Researcher: The binder covers a surface of a YolD-like protein from Thermoactinomycetaceae that runs from the helices near its N-terminus across several strands and loops, mixing charged and hydrophobic side chains. The binder is an antibody Fv, numbered sequentially along each chain.

Target: MNIHKVSDPVQRTFQNHHTSSMFSLEHTIELIDRIQKAYENNSPILLVYRTPFGHRQFCGFVDRIEPDDRTIHLFNGSIKRKIDLTSMVTLELV

Starting design: VH: EVQLQQSGAELVKAGASVKLSCPASGLYIELDKIHWVKQRPEQGLEWIGRILPLWGTAKFDPKFQGKATITADTSSNTAYLQLSSLTSEDTAVYYCAREVDVDLVYWGQGTTLTVSS VL: DIQMTQSSSSFSVSLGDRVTITCKATEDIDDDLAWYQQKPGSAPRLLISGAMPSQTGVPSRFSGSGSGKDYTLSITSLQTEDVATYYCQQAFSSPFTFGGGTKLEIK

Co-folded model of the target and the binder:
């Protein structure tokens, strides 16, 4: 999985739009790096992410990253979740 | 305030092309996913396609391949839908919608396209 | 491609009714489904994200449920403002198809 395809465009956008949205862009780039490490180490994560109706949590493993869709796919047993990378709030290693 | 202010109604002759616009305000379109949805009179919603402006890439329902082109101009913060070789089947309301966290949260008001013979 | 089928195109309903609208996918969509409400003359409105029970900012009488291929939208104690057309949409894989819609009509 090539996470640089996702982080490089986000970094360029941050350089072009350095206003009140700047915090969320920098945070997202940081989380992408930590996801890459968790994926490489096959480590479970606890991810808090935004939905239109509030924050949710998912605890599980990184299944794959879809750079062309800007999404991450997580799983815990048979339960799977597709999450937009820019919706991530916090990540913890479990 | 996030808003998608779609262009006004269009009356276009069969065989021609049209380009519908979806200017966005209150957000950076570069970081979004913008979808286009068709609704024929008294019919249901039909997904046309989506663009990720930062990547400059679009995906389409195969039914619209060759019919629809989706683009975005990040400098004007505007997404576009171009429809070619218009027929009466293209008469519909066209919505743009902004995806937030995988769901279509913000919708434009729709642009009515009427294709005349 | 994944097709979404809503088994009824319309329901005749009475105020206060419990209404259940179904949506079936041709493939397992991992709960990546949304419900939209559309009133005449207006754009669709997101109502339910995923197969979750009631959502913040949506009246508690609306709830979503289901898994795999089979999903439902439930409205308990129907109100006049709930008379609309309801669409499901799968967000699992492109093309992100809609169901055909279910229109609620007052008897």
């Amino acid at each position: 999985m090539n996470i640089h395809k996702v982080s490089d465009p986000v970094q360029r956008t941050f350089q072009n739009h350095h206003t009140s949205s700047m915090f969320s862009l920098e945070h997202t780039i940081e989380l992408i790096d930590r996801i890459q490490k968790a994926y490489e180490n096959n480590s479970p994560i606890l991810l808090v992410y935004r939905t239109p109706f509030g924050h949710r949590q998912f605890c599980g493993f990184v299944d794959r990253i879809e750079p062309d869709d800007r999404t991450i796919h997580l799983f815990n047993g048979s339960i799977k979740r597709k999450i937009d990378l820019t919706s991530m709030v916090t990540l913890e290693l479990v | 305030e996030v808003q998608l202010q779609q262009s006004g109604a269009e009356l276009v002759k069969a065989g021609a092309s049209v380009k519908l616009s979806c200017p966005a305000s209150g957000l950076y379109i570069e970081l979004d996913k913008i979808h286009w949805v068709k609704q024929r009179p008294e019919q249901g919603l039909e997904w046309i396609g989506r663009i990720l402006p930062l990547w400059g890439t679009a995906k389409f329902d195969p039914k619209f391949q060759g019919k629809a082109t989706i683009t975005a101009d990040t400098s004007s913060n505007t997404a576009y839908l171009q429809l070619s070789s218009l027929t009466s089947e293209d008469t519909a309301v066209y919505y743009c919608a902004r995806e937030v966290d995988v769901d279509l949260v913000y919708w434009g008001q729709g642009t009515t396209l009427t294709v005349s013979s | 491609d994944i097709q979404m089928t809503q088994s009824s195109s319309s329901f005749s309903v009475s105020l206060g009714d419990r209404v259940t609208i179904t949506c079936k996918a041709t493939e397992d969509i991992d709960d990546d489904l949304a419900w939209y409400q559309q009133k005449p003359g207006s754009a669709p409105r997101l109502l339910i994200s995923g197969a979750m029970p009631s959502q913040t900012g949506v009246p508690s009488r609306f709830s979503g449920s289901g898994s795999g291929k089979d999903y439902t939208l439930s409205i308990t104690s129907l109100q006049t403002e709930d008379v609309a057309t309801y669409y499901c949409q799968q967000a699992f894989s492109s093309p992100f198809t809609f169901g055909g819609g279910t229109k609620l009509e007052i008897k």

Modeller: All structures here are computed rather than measured, so every effect on binding is a prediction.

Researcher: The first mutation is light-chain P to Y at position 53, where the proline has no steady target contact. Would you keep it or drop it?

Modeller: Drop it; predicted binding suffers badly, and no reliable pose emerges. Contacts don't explain this, though proline's rigid ring may shape the loop.

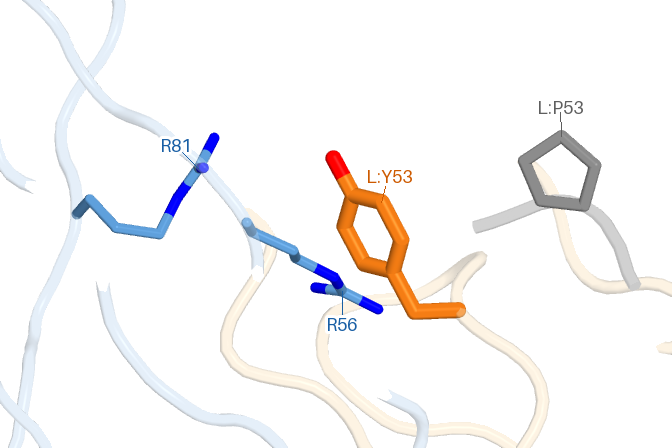
Light-chain P to Y at position 53, laid onto the earlier pose near target R56 and R81, with the old side chain gray, the new orange and the target blue. In every panel, a dashed line is a polar contact in that particular model; some don't hold up in repeat predictions, and the text doesn't count them.

Researcher: Next come heavy-chain L to Y at position 52 and light-chain F to W at position 96. The leucine grazes target D68, D69 and R70, the phenylalanine target K82. What is your estimate for binding?

Modeller: Much weaker, by this estimate, with no dependable pose. Both side chains grow, so crowding is plausible, but neither can be singled out.

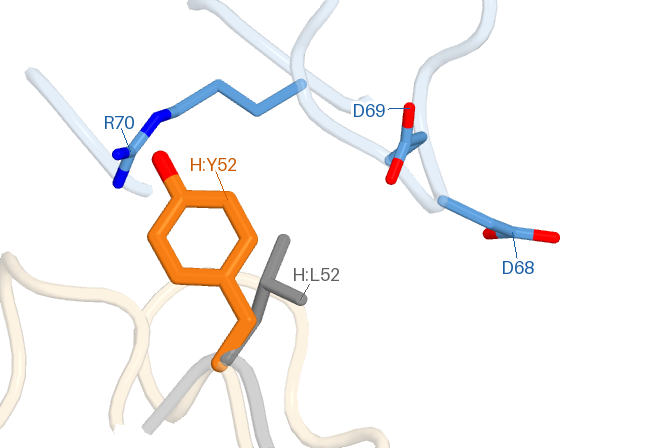
Heavy-chain L to Y at position 52, laid onto the earlier pose near target D68, D69 and R70.

Researcher: Heavy-chain E30 hydrogen-bonds to target H17 and rests against it. With E to T at position 30, does the mutant bind less well than the best design so far?

Modeller: Yes, less well in the prediction, and its placement is uncertain. Threonine may be too short to reach the histidine.

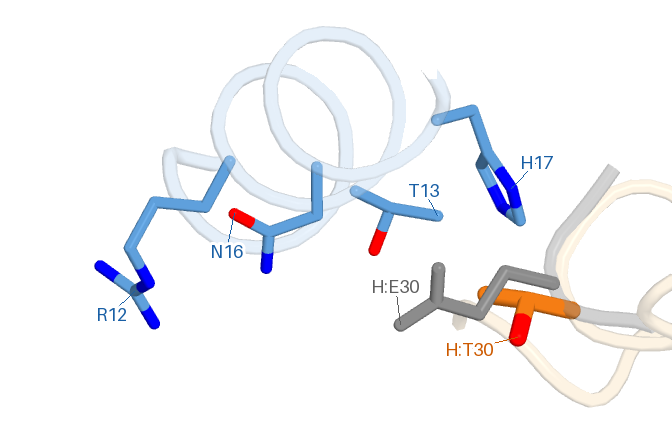
Heavy-chain E to T at position 30, with target T13 and H17.

Researcher: Heavy-chain R50 forms a salt bridge with target D69. Would you keep R to Y at position 50?

Modeller: Drop it; modelled binding suffers, and the pose is unresolved. Tyrosine has no positive charge to offer the aspartate, which probably accounts for the loss.

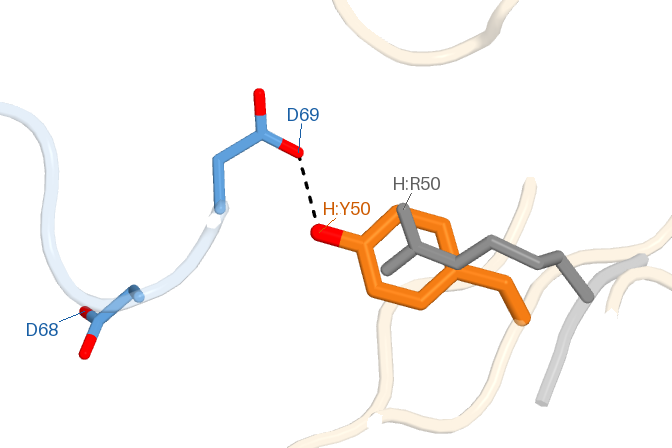
Heavy-chain R to Y at position 50, with target D68 and D69.

Researcher: Heavy-chain W55 lies against target P9 and R70. Does W to L at position 55 strengthen, weaken or preserve binding?

Modeller: Strengthens it, by this estimate, so this becomes the best design so far. Leucine keeps the contact with P9 and touches target D68 in place of R70. A smaller hydrophobic side chain may fit more easily between the helix and that acidic loop.

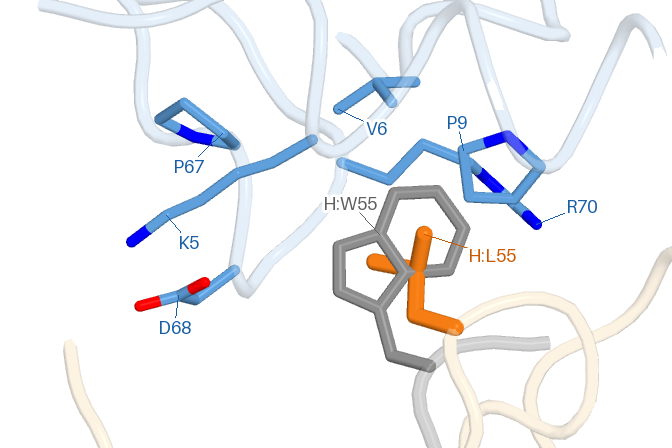
Heavy-chain W to L at position 55, with target P9, D68 and R70.

Researcher: Now take heavy-chain D to I at position 101 with light-chain F to Q at position 92. The aspartate hydrogen-bonds to target D84's backbone, and the phenylalanine's backbone to target K82. Does this mutant bind less well?

Modeller: Yes, it is predicted to. The pose shifts, with isoleucine against target R50, T51, P52 and S87, while glutamine only brushes target H73 and K82. Losing both hydrogen bonds may outweigh the new packing.

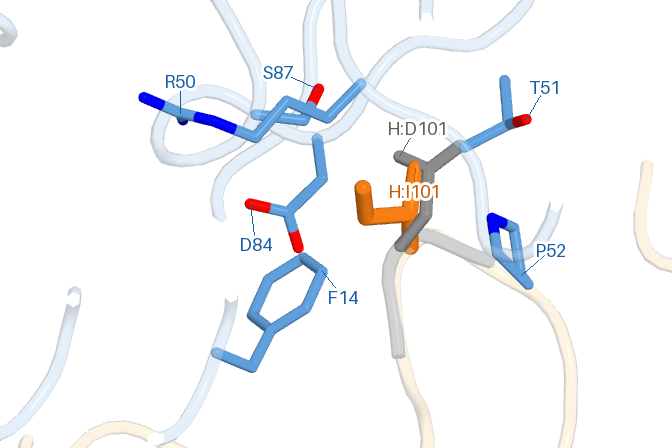
Heavy-chain D to I at position 101, the old binder laid onto the new pose, with target T51, P52, D84 and S87.

Researcher: What about heavy-chain R to S at position 50 with heavy-chain D to S at position 103? The arginine pairs with target D69, and the aspartate skims target P52. Keep or drop?

Modeller: Drop it; computed binding falls sharply, and no trustworthy pose appears. Serine cannot make the salt bridge, although either mutation could contribute.

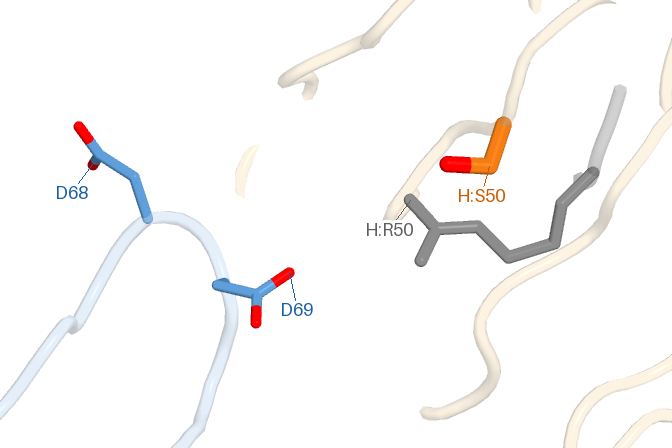
Heavy-chain R to S at position 50, with target D68 and D69.

Researcher: Heavy-chain E30 hydrogen-bonds to target H17, while heavy-chain L31 contacts target T13 and bonds through its backbone to target R70. How do you rate E to Y at position 30 with L to V at position 31?

Modeller: Weaker, by this estimate. Tyrosine finds no lasting partner, and valine keeps the backbone bond but loses T13. The pair seems to loosen the hold on the target's N-terminal region.

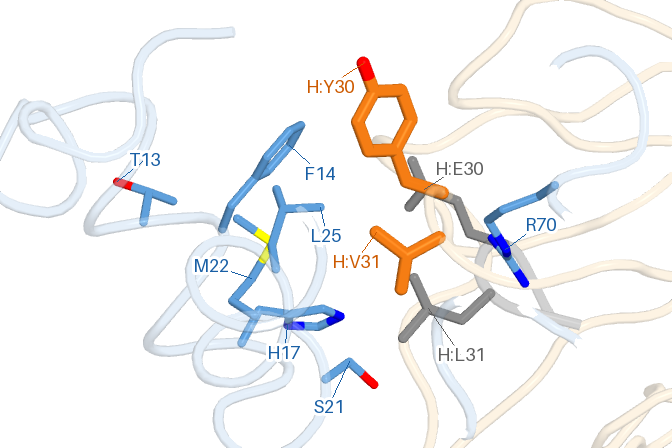
Heavy-chain E to Y at position 30 and L to V at position 31, with target T13, H17 and R70.

Researcher: In the light chain, D30 forms a salt bridge with target K80, and M52 leans on target R56. Do D to H at position 30 and M to A at position 52 leave it binding less well?

Modeller: Yes, the prediction is worse, and the pose moves. Histidine touches K80 without the salt bridge, and alanine has no steady contact. Lost charge pairing, lost packing or both could be responsible.

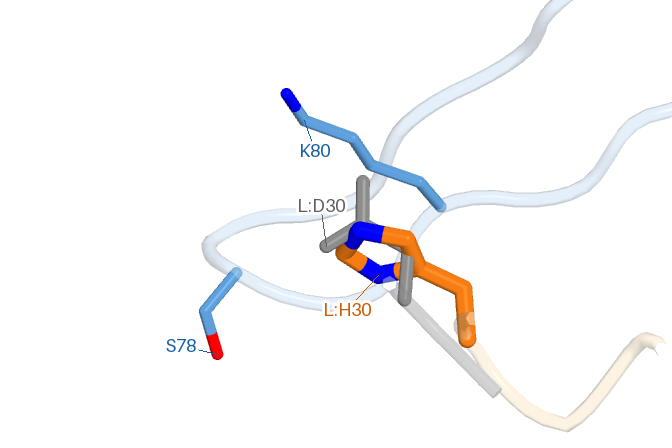
Light-chain D to H at position 30, with target S78 and K80.

Researcher: Light-chain P to Y at position 53 returns, now alongside heavy-chain L55. The proline still lacks a stable target contact. Would you keep it here?

Modeller: Drop it; predicted binding again suffers greatly, with no credible pose. The repeat suggests a structural role for proline, or too little room for tyrosine.

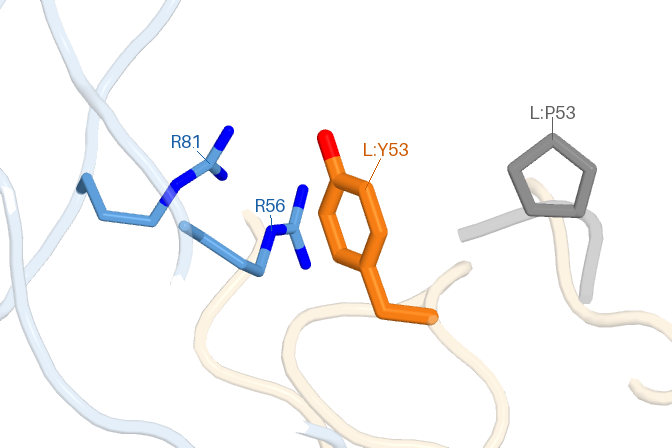
Light-chain P to Y at position 53, laid onto the earlier pose near target R56 and R81.

Researcher: Heavy-chain K33 forms salt bridges with target D69 and D84, hydrogen-bonds to D69's backbone and lies along target R70. Light-chain T56 grazes target F53. What do you expect from K to Y at position 33 with T to Q at position 56?

Modeller: A large weakening, by this estimate, and no settled pose. Removing a positive charge between acidic residues is the likelier cause, though the mutations aren't separated.

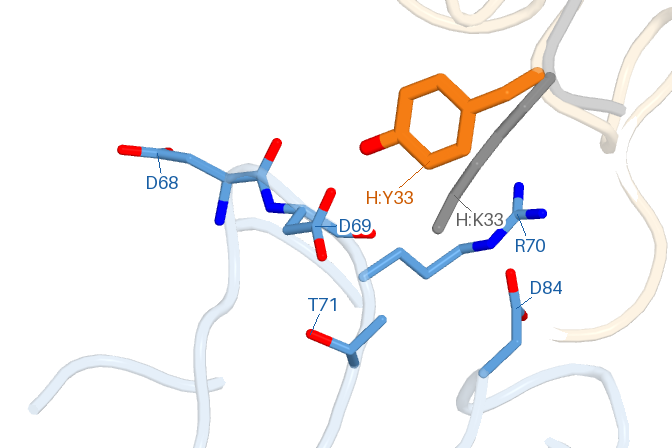
Heavy-chain K to Y at position 33, laid onto the earlier pose near target D69, R70 and D84.

Researcher: Heavy-chain D101 hydrogen-bonds to target D84's backbone. With D to Q at position 101, does the mutant bind less well?

Modeller: No, it is predicted to bind far better and becomes the best design so far. Glutamine nestles among target Y49, R50, T51, I83 and S87, hydrogen-bonding to S87 and the backbones of target K82 and D84. Its longer, neutral side chain can both donate and accept hydrogen bonds, and probably avoids repulsion from D84.

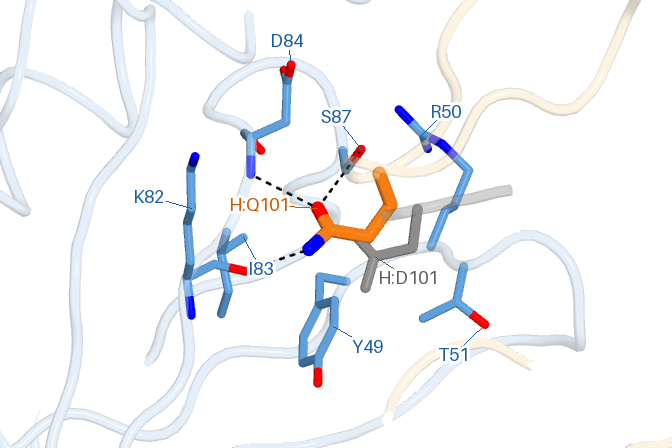
Heavy-chain D to Q at position 101, with target Y49, T51, K82, I83, D84 and S87.

Researcher: Heavy-chain Y28 lightly touches target T13, and heavy-chain Q101 makes those bonds. Would you keep Y to H at position 28 with Q to F at position 101?

Modeller: Drop it; modelled binding suffers heavily. Histidine makes no steady contact, and phenylalanine sits against target R50, T51, P52 and S87 in a shifted pose. The ring cannot replace glutamine's hydrogen bonds, which may explain much of the loss.

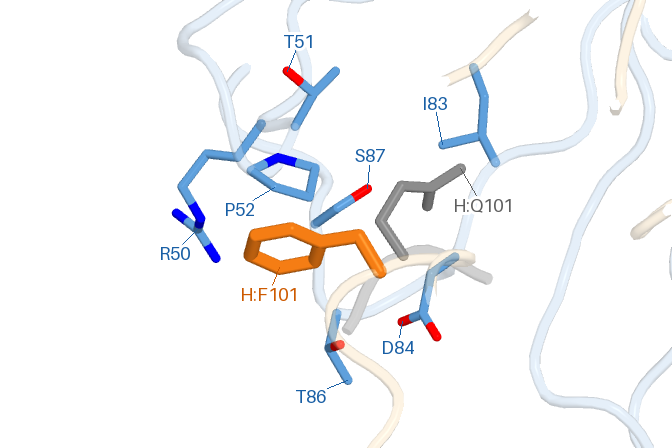
Heavy-chain Q to F at position 101, with target R50, T51, P52 and S87.

Researcher: Then consider heavy-chain Q to I at position 101 alone, replacing the glutamine bonded to target K82, D84 and S87. Stronger, weaker or unchanged?

Modeller: Far weaker, by this estimate, with no reliable placement. This isolates the position and suggests that hydrophobic bulk cannot substitute for the amide.

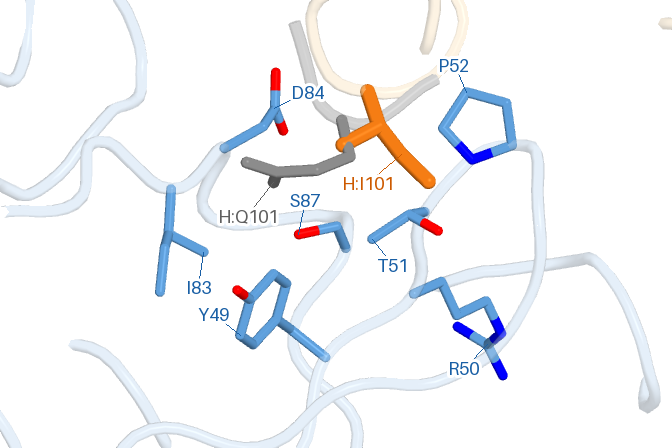
Heavy-chain Q to I at position 101, with target Y49, T51, I83, D84 and S87.

Researcher: Heavy-chain R to S at position 50 now comes alone, replacing the arginine paired with target D69. Does it bind less well?

Modeller: Yes, less well as computed. Serine holds no target contact, and heavy-chain K33 and K59 pick up salt bridges with D69. They apparently cannot make up for arginine, whose charge and reach seem to suit this spot.

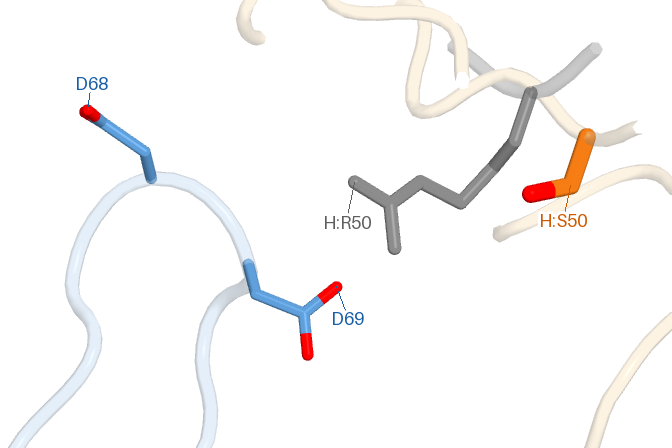
Heavy-chain R to S at position 50, with target D68 and D69.

Researcher: The backbone of light-chain A91 hydrogen-bonds to target K82. Keep or drop A to E at position 91?

Modeller: Either way; predicted binding hardly shifts, and the best design so far keeps alanine. Glutamate makes the same backbone bond and gains no salt bridge, so its side chain seems to add little.

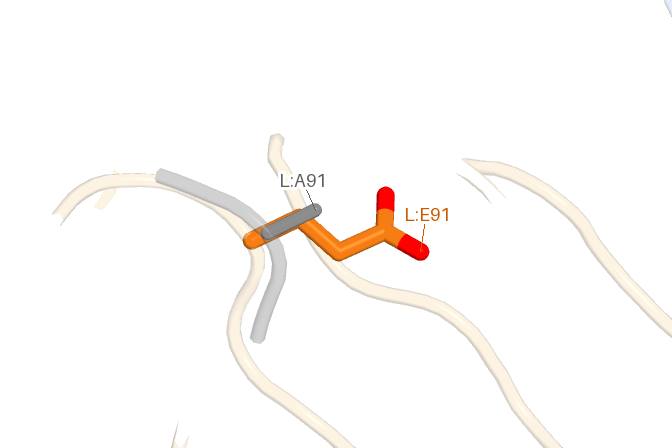
Light-chain A to E at position 91, with no target residue close enough to be drawn.

Researcher: Light-chain D32 rests on target K82, and light-chain F92 bonds to that residue through its backbone. What is your estimate for D to Y at position 32 with F to W at position 92?

Modeller: They strengthen binding, by this estimate, giving a new best design so far. Tyrosine lies against target R81 and K82 and hydrogen-bonds to K82's backbone. Tryptophan keeps the backbone bond and packs against target K80 and K82. The pose shifts, and heavy-chain Q101 loses target S87. Aromatic faces suit the long stems of lysine and arginine, which may explain the gain, but neither mutation can take sole credit.

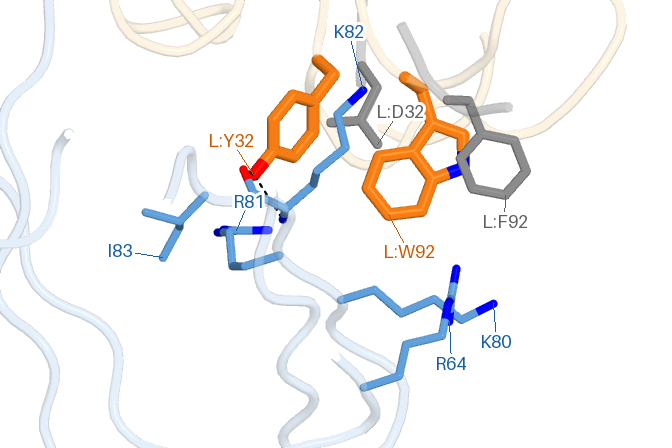
Light-chain D to Y at position 32 and F to W at position 92, with target K80, R81 and K82.

Researcher: Light-chain T56 just brushes target F53. With T to S at position 56, does the mutant bind less well?

Modeller: No, about as well in the prediction, and threonine stays. Serine makes the same glancing contact, so the methyl group probably matters little.

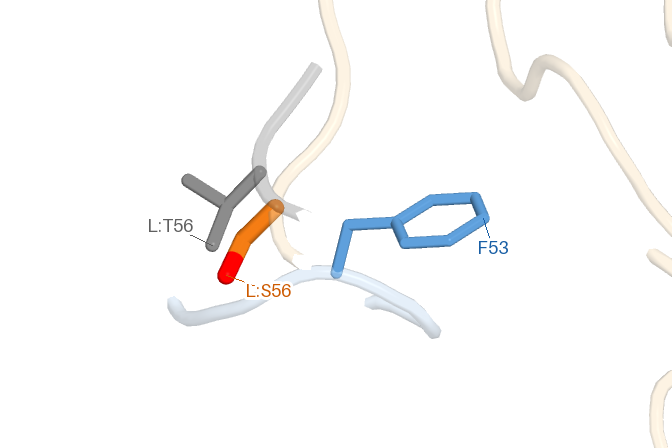
Light-chain T to S at position 56, with target F53.

Researcher: Which design comes out best overall?

Modeller: The one carrying heavy-chain L55 and Q101 with light-chain Y32 and W92. Its modelled interface is confident, and it is predicted to bind far better than the start.

Final design: VH: EVQLQQSGAELVKAGASVKLSCPASGLYIELDKIHWVKQRPEQGLEWIGRILPLLGTAKFDPKFQGKATITADTSSNTAYLQLSSLTSEDTAVYYCAREVQVDLVYWGQGTTLTVSS VL: DIQMTQSSSSFSVSLGDRVTITCKATEDIDDYLAWYQQKPGSAPRLLISGAMPSQTGVPSRFSGSGSGKDYTLSITSLQTEDVATYYCQQAWSSPFTFGGGTKLEIK

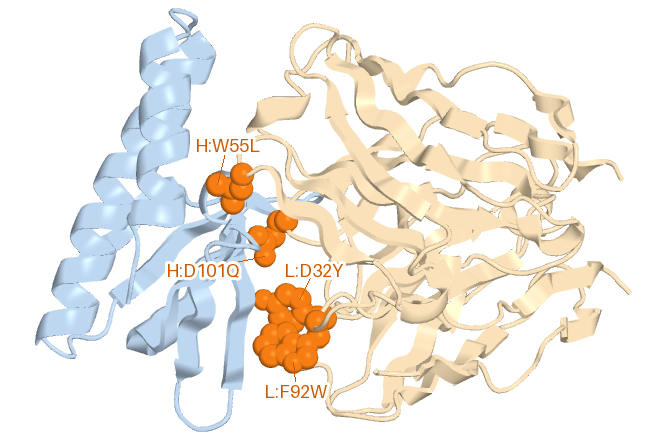
The final complex, with the target pale blue, the binder pale orange and the side chains that differ from the start as orange spheres.

Researcher: So what does this target want from a binder?

Modeller: The predictions favor glutamine at heavy-chain 101, hydrogen-bonded to the backbone of target K82 and D84. They favor positive charges at heavy-chain 33 and 50, facing target D84 and D69, and leucine over tryptophan at heavy-chain 55, against target P9. Glutamate is preferred at heavy-chain 30, where it finally bonds to target T13. In the light chain, they favor the aromatic pair Y32 and W92 along target K80 to K82, with D30 and M52 retained. Light-chain L46 and V58 cover target F53, though neither is varied here.

The predictions argue against hydrophobic replacements at heavy-chain 101, removing the charges facing the aspartates, enlarging heavy-chain L52 and light-chain F96 together, and putting tyrosine in place of light-chain P53.